The target is a bacterial nuclear transport factor 2 family protein.

Target sequence: MSMLPGALLVLLLWTSASGTTTAPRVATPAPPGTAEELGAVVEQARLRFVARDAAGVLAHLADNYRTGGFTKPDVRQQLLALYSLYEALRARVQVDHVEMVDGDVWFYTTGEVTGRLPLVGWVTVLSWQREPEVARRQGEVWRLVGFQD

Starting binder: DDDDEELLEIIRFISSPSFRAFISFFAKLARARARRGSSSSAARRRRRRFSRIYRNLIEALERAALRILRRRR

Predicted complex (target, then binder):
Amino acid sequence: MSMLPGALLVLLLWTSASGTTTAPRVATPAPPGTAEELGAVVEQARLRFVARDAAGVLAHLADNYRTGGFTKPDVRQQLLALYSLYEALRARVQVDHVEMVDGDVWFYTTGEVTGRLPLVGWVTVLSWQREPEVARRQGEVWRLVGFQD
Amino acid sequence: DDDDEELLEIIRFISSPSFRAFISFFAKLARARARRGSSSSAARRRRRRFSRIYRNLIEALERAALRILRRRR
């Protein structure tokens, strides 16, 4: 039993060389100061998360928040589950980049959540790099709306 | 001794209702999100996050248990 590596590579190369027939998403630069504003929102959310203030964290989400079927009530339940298992939580989050897509801001973050388990100590809960989130300005306040999918 | 007690407490923690509820909750959310409107790359990223949270927790507990066992040699 042997696979021909050259044949597999040719298939991958052929599919990757094909152009797309769908129009790409159009992203434009966000207004100046947008990254700083979202950085402040993220820092406020981080502090509330560490303080175990679920309502304060959720206030940053729009009521119609949705990402991959994950809604605002789902986020609430996730927060409560994390608080029930970890005796303390920490987070680091930075805003890497922002862009405008159809009037909403897509912003990319890098971060890490760590939690303290009884008897074990501090462990990584989750880490990520340059992952997108979607925010919408509602009046003078930024709210996360997610990808609405 | 102290090492035996630490190991038994780790076993008790992973057998606890809170631990089981946490794992079950994340598994239910991952399945529920896959049923409708969740074929996007965002949905796939969310499901991978759930898997990573679970894996990181289990690996941390395993490392702690192995540290205790190595101290007993």

All structures and outcomes here were computed, and none was measured by experiment.

## Design 1: S38N/R45Y

Variant S38N/R45Y was predicted to bind about as well as the starting binder. It changed a polar residue in a binder loop and traded a positive charge in helix 3 for an aromatic ring. Neither sequence could be placed reliably on the target, and the starting binder remained the working design.

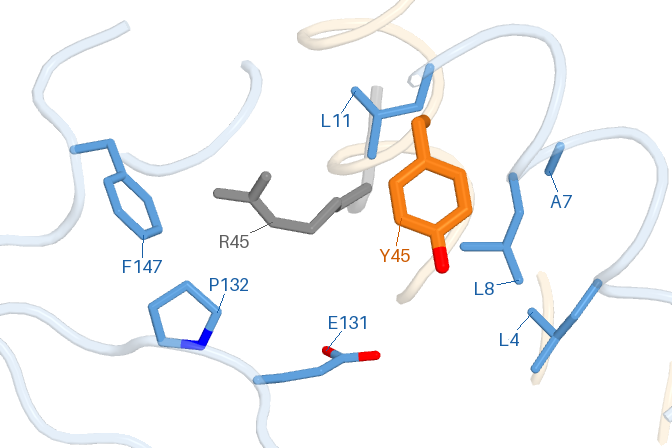
R45Y near target Glu131, Pro132 and Phe147, with the old side chain in gray, the new one in orange and target residues in blue. Here and below, any dashes link polar atoms that lie close in one sampled model; some don't hold up in repeat predictions, and the text doesn't count them.

## Design 2: F22I

F22I, applied to the working design, yielded a looser binder in the prediction and was dropped. It replaced a ring in helix 2 with a smaller, branched side chain. Hydrophobic character alone may not have been enough here, although the binding position was too uncertain to say which contacts suffered.

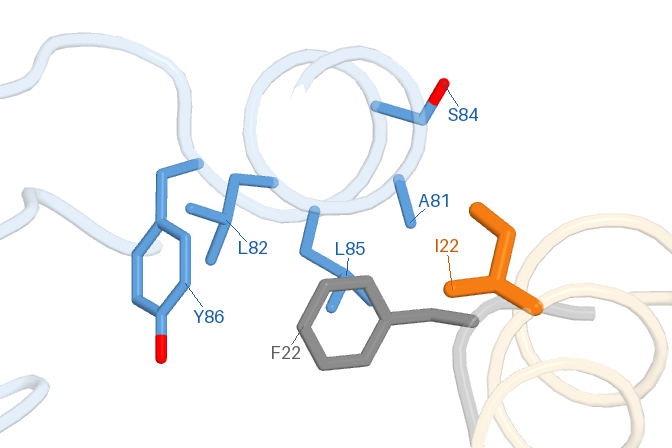
F22I with target Ala81, Leu82, Leu85 and Tyr86.

## Design 3: R49K/R67T

R49K/R67T yielded a binder expected to grip the target about as firmly as the working design. In helix 3, it kept the positive charge at position 49 and removed the one at 67. There was still no dependable model of the complex, and neither edit was kept.

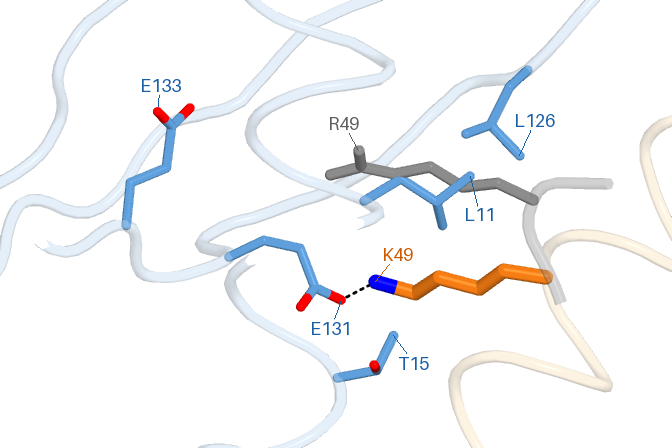
R49K with target Leu126, Glu131 and Glu133.

## Design 4: L57V

Variant L57V behaved as a compromised binder in the model and was set aside. Valine is shorter than leucine and less comfortable in a helix, so either change might have mattered in helix 3. Without a settled binding position, contacts offered no explanation.

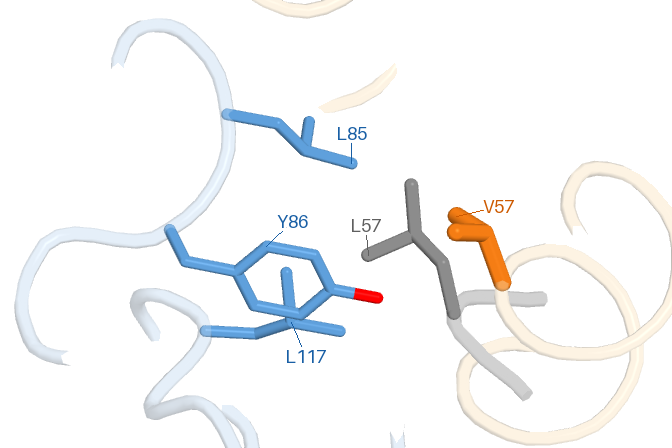
L57V with target Leu85, Tyr86 and Leu117.

## Design 5: R52E

Reversing a charge in helix 3 with R52E gave a tighter predicted binder, which became the working design. The binder now took up a well-defined position. Its Glu52 lay against Leu126 on a target strand and hydrogen-bonded to both the backbone and side chain of target Ser127. A carboxylate is a good acceptor for such groups, which plausibly helped the helix settle.

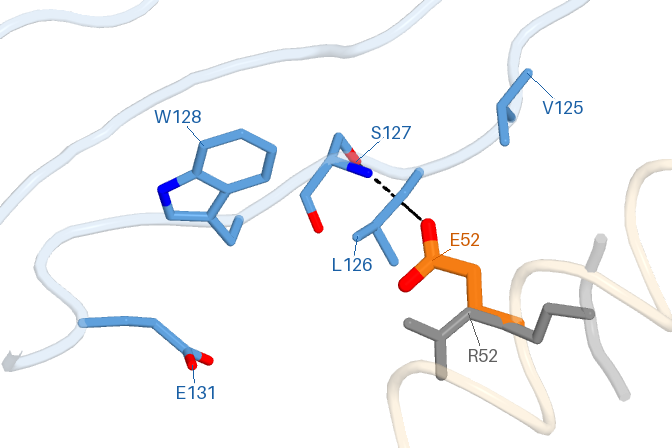
R52E with target Leu126, Ser127 and Trp128.

## Design 6: A34E/R46I

A34E/R46I was computed to hold the target more firmly than the working design, and both edits were carried forward. Position 34, in helix 2, had no lasting contact before or after. In helix 3, Arg46 had leaned on target Phe70, whereas Ile46 reached Thr67 as well, though binder Ile10 loosened from target Leu119. A compact hydrophobic group probably suited that loop, but the edits were not tested separately.

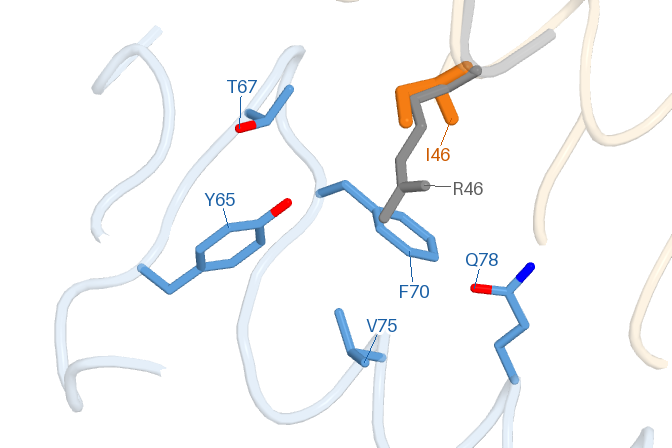
R46I with target Thr67 and Phe70.

## Design 7: I10L/A42G

Variant I10L/A42G was modelled as an improved binder and became the working design. In helix 1, leucine only grazed target Leu119, as isoleucine had. In helix 3, Ala42 had rested on target Phe147, while Gly42 made a backbone hydrogen bond to Asp149. Binder Ser40 also reached Asp149, and binder Ala43 left target Gly68. Losing the methyl group may have let the backbone approach the aspartate, although the gain belonged to the pair.

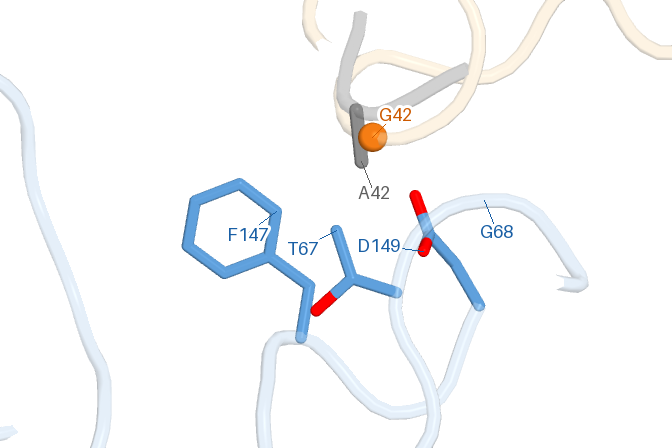
A42G with target Phe147 and Asp149.

## Design 8: L61E

L61E weakened predicted binding and was discarded. Leu61, in helix 3, had only brushed target Val120, and the glutamate brushed both Val120 and Leu117. Binder Phe50 also lost contact with target Gln78. Placing a charge beside two hydrophobic side chains was probably costly, even at the edge of the interface.

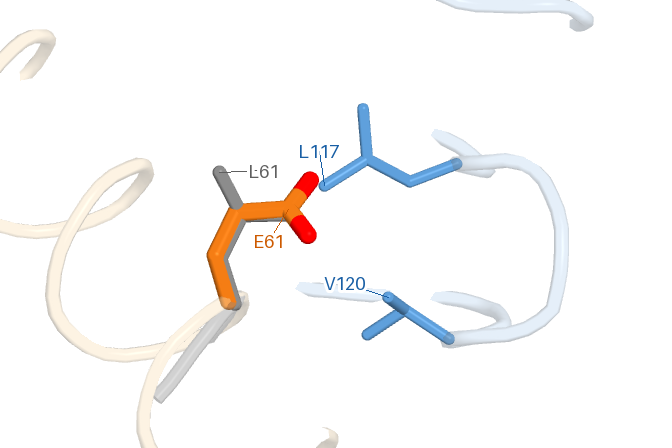
L61E with target Leu117 and Val120.

## Design 9: S18T/R36Y

S18T/R36Y yielded a modelled grip much like that of the working design, which stayed in place. In helix 2, Ser18 had touched target Ser84 and hydrogen-bonded to its backbone. Threonine lost that bond and added contact with target Leu85, while binder Phe19 lost its own. Tyr36 skimmed target Arg66 and Gly69, where Arg36 had skimmed only Gly69. These small exchanges may have cancelled out.

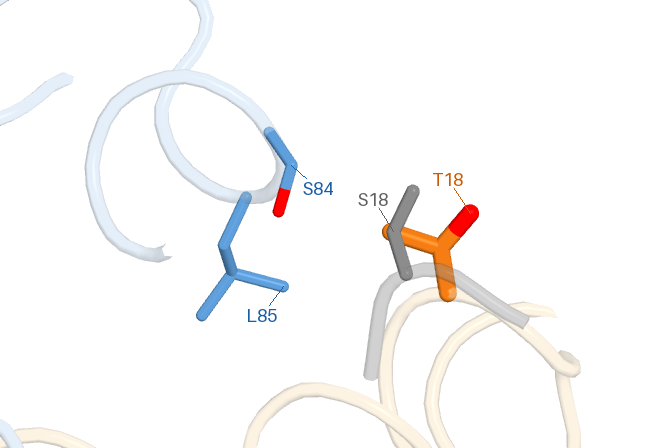
S18T with target Ser84 and Leu85.

## Design 10: E52R/Y54N

Variant E52R/Y54N was predicted to match the working design and was not adopted. The restored Arg52 kept contact with target Leu126 but lost both bonds to Ser127. Position 54, also in helix 3, stayed clear of the target. Elsewhere, binder Phe22 gained target Tyr86, Phe26 replaced Phe50 against target Gln78, and binder Arg33 bonded to the target's Gly68 backbone. The Ser127 bonds thus seemed dispensable in this setting, perhaps because other contacts compensated.

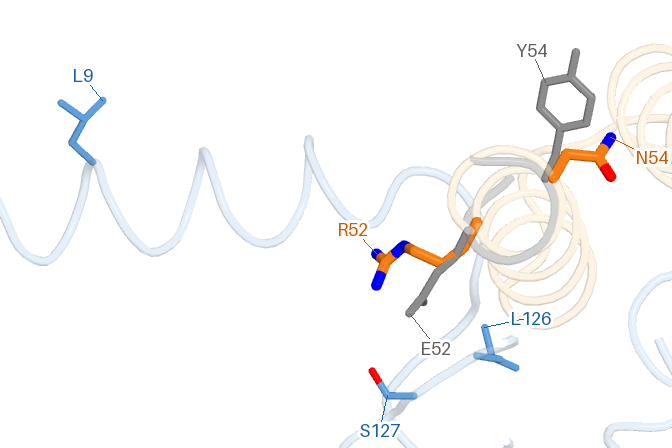
E52R/Y54N with target Leu126 and Ser127.

## Design 11: F25L/L29I/S41R

F25L/L29I/S41R, applied together, yielded a tighter binder in the calculation, and all three were kept. In helix 2, Phe25 had pressed on target Gln77 and Gln78, whereas leucine met these and Ala81 only lightly. Ile29 preserved leucine's contact with target Phe70. In helix 3, Ser41 had just reached target Asp149, but arginine lay against Trp106 and Phe147. Its long chain and flat, charged tip suit aromatic rings, making it a plausible but unproven source of the gain.

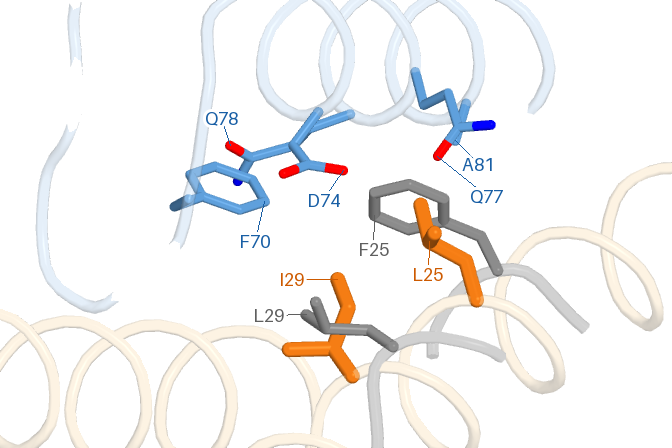
F25L/L29I with target Phe70, Gln77, Gln78 and Ala81.

## Design 12: S18N/S51V

S18N/S51V left the expected grip on the target essentially unchanged, and neither edit was retained. Binder Ser18 now simply touched target Ser84, and asparagine added a hydrogen bond to that residue's backbone. Position 51, in helix 3, engaged the target with neither side chain. The extra bond brought no evident benefit, possibly because it merely replaced one with water.

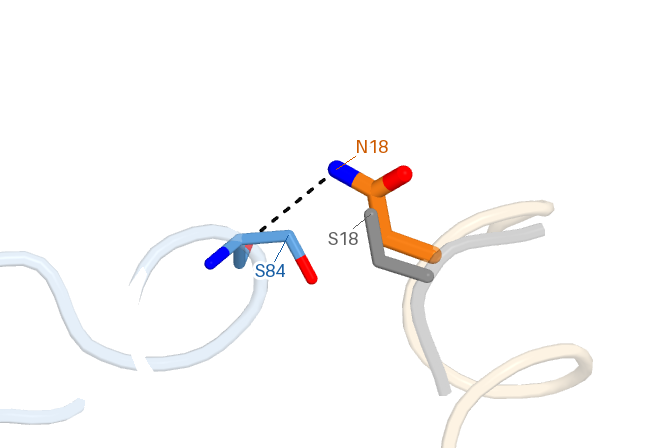
S18N with target Ser84.

## Design 13: I53Y/Y54Q

Variant I53Y/Y54Q came out as a poorer binder in the prediction and was dropped. In helix 3, Ile53 had covered target Val125 and Leu126, but tyrosine kept only Val125. Position 54 again made no persistent contact. Binder Leu57 also lost target Leu85 and Leu117, and binder Phe50 lost target Gln78. The bulky ring may have unseated this hydrophobic face, though a role for Y54Q could not be excluded.

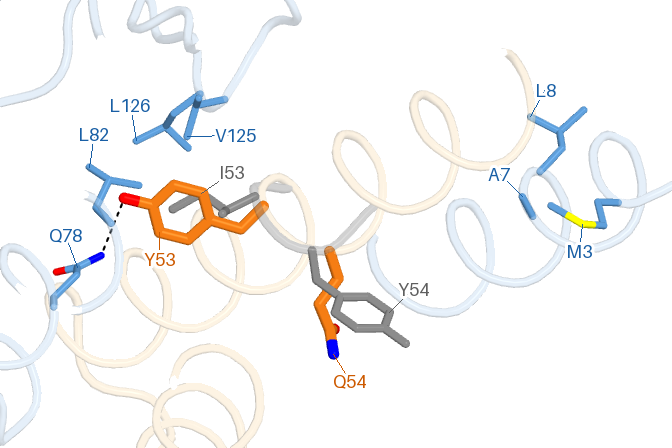
I53Y/Y54Q with target Gln78, Val125 and Leu126.

## Design 14: A30L/E34P

A30L/E34P gave a binder computed to be equivalent to the working design, which was retained. Neither helix 2 position held a stable contact before or after. The binder shifted, and its Leu25 settled against target Gln77. Proline often disrupts helices, but it may have been tolerated because it sat near the end of this one.

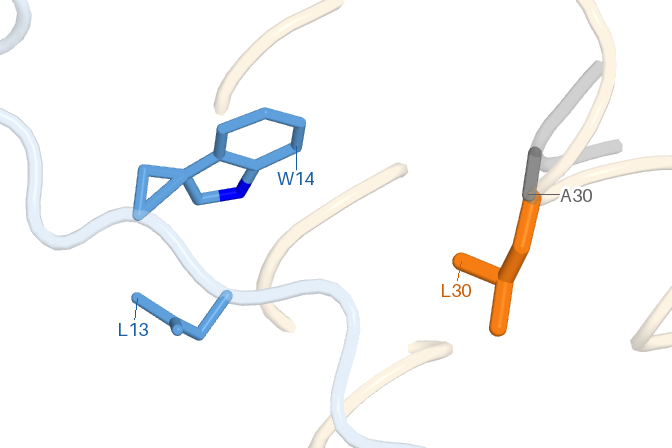
A30L with target Leu13 and Trp14.

## Design 15: S39G/I58V

S39G/I58V yielded a binder predicted to hold on just as firmly as the working design, and it was not carried forward. It trimmed one side chain in the loop and another in helix 3. Neither position consistently met the target in either form, which probably explained the indifference.

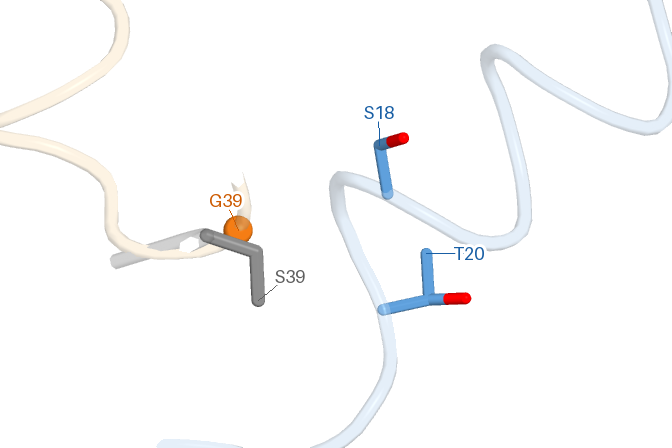
S39G with target Ser18 and Thr20.

## Design 16: R33A/R47Y

Variant R33A/R47Y behaved as a better binder in the model and became the working design. Arg33, in helix 2, had touched target Gly69 and bonded to the backbones of Gly68 and Gly69. Alanine gave all this up, and position 47, in helix 3, remained out of contact.

Binder Arg36 now bonded to the Gly68 backbone, while Leu25 and Ile29 gained target Gln77 and Gln78, respectively. Binder Ser40 left target Asp149, and Phe50 left target Phe70. The edited residues' own contacts did not explain the gain, which may have come from helix 2 resettling.

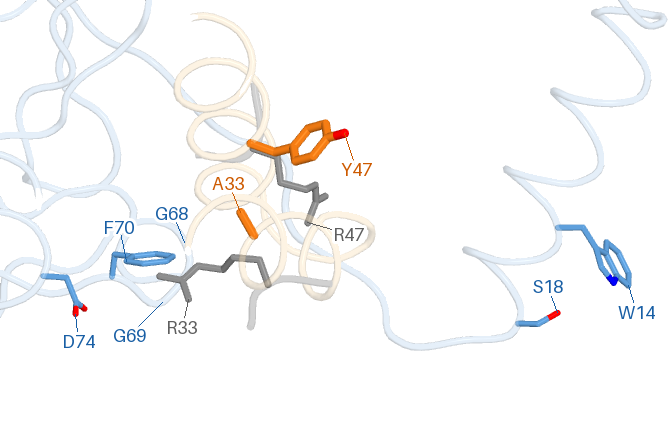
R33A/R47Y with target Gly68, Gly69 and Phe70.

## Design 17: F26Q

F26Q tightened predicted binding and was adopted. Phe26, in helix 2, had made only glancing contact with target Ala81 and Leu82, whereas glutamine hydrogen-bonded to target Gln78. Binder Phe50 regained target Phe70, while Ile29 let go of Gln78. An amide with a matching polar partner apparently served better than a poorly seated ring.

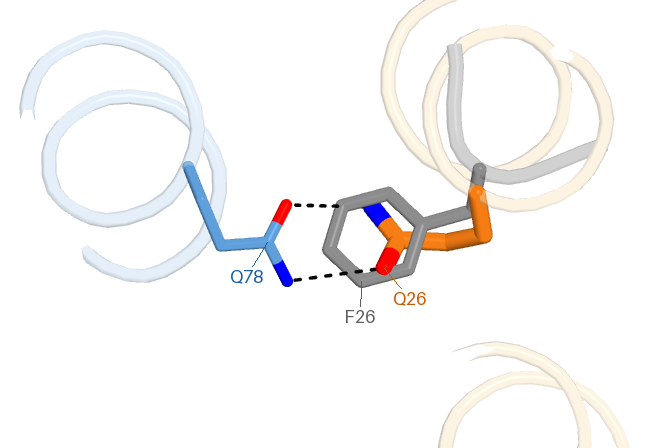
F26Q with target Gln78, the old binder superimposed on the new pose.

## Design 18: R41Y

R41Y yielded a binder expected to grip about as firmly as the working design, and it was not kept. Tyrosine preserved the contact with target Phe147 and the backbone bond to Asp149, but exchanged Trp106 for Pro132. Binder Arg49 and Asn56 gained target Trp128 and Thr124, respectively. A large side chain with a flat face seemed to suffice here, charged or not.

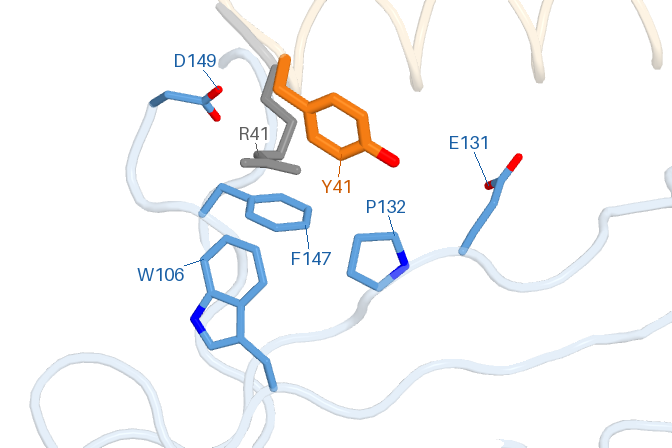
R41Y with target Trp106, Pro132, Phe147 and Asp149.

## What the predictions favored

Design 17 was the best overall, with a confidently modelled interface and far better predicted binding than the start. It carried I10L/F25L/F26Q/L29I/R33A/A34E/S41R/A42G/R46I/R47Y/R52E.

Final binder: DDDDEELLELIRFISSPSFRAFISLQAKIARAAERRGSSSRGARRIYRRFSEIYRNLIEALERAALRILRRRR

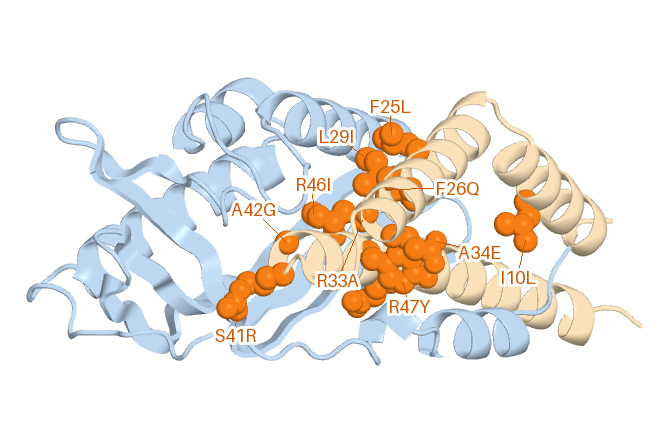
The final complex, with the target in pale blue, the binder in pale orange and side chains that differ from the start as orange spheres.

The predictions favored a broad hydrophobic face. Binder Phe13, Phe19, Phe22 and Leu57 gathered around target Leu85, while Ile53 covered target Val125 and Leu126. Binder Ile29, Ile46 and Phe50 enclosed target Phe70.

Around that face, they favored polar groups with specific partners: binder Gln26 for target Gln78, and Glu52 for target Ser127, although the latter pairing was not indispensable. Binder Arg45, Arg48 and Arg49 formed salt bridges with the acidic patch of target Glu131 and Glu133, but their individual worth was not established. Near target Phe147 and Asp149, the models accepted arginine or tyrosine at binder position 41, next to a glycine at 42 whose backbone bonded to the aspartate.

The predictions argued against shrinking binder Phe22 or Leu57, placing a negative charge at 61 beside target Leu117 and Val120, and, less certainly, putting a bulky ring at 53. Overall, they favored well-fitted hydrophobic side chains on the target's nonpolar patches, bordered by polar groups that each found a partner.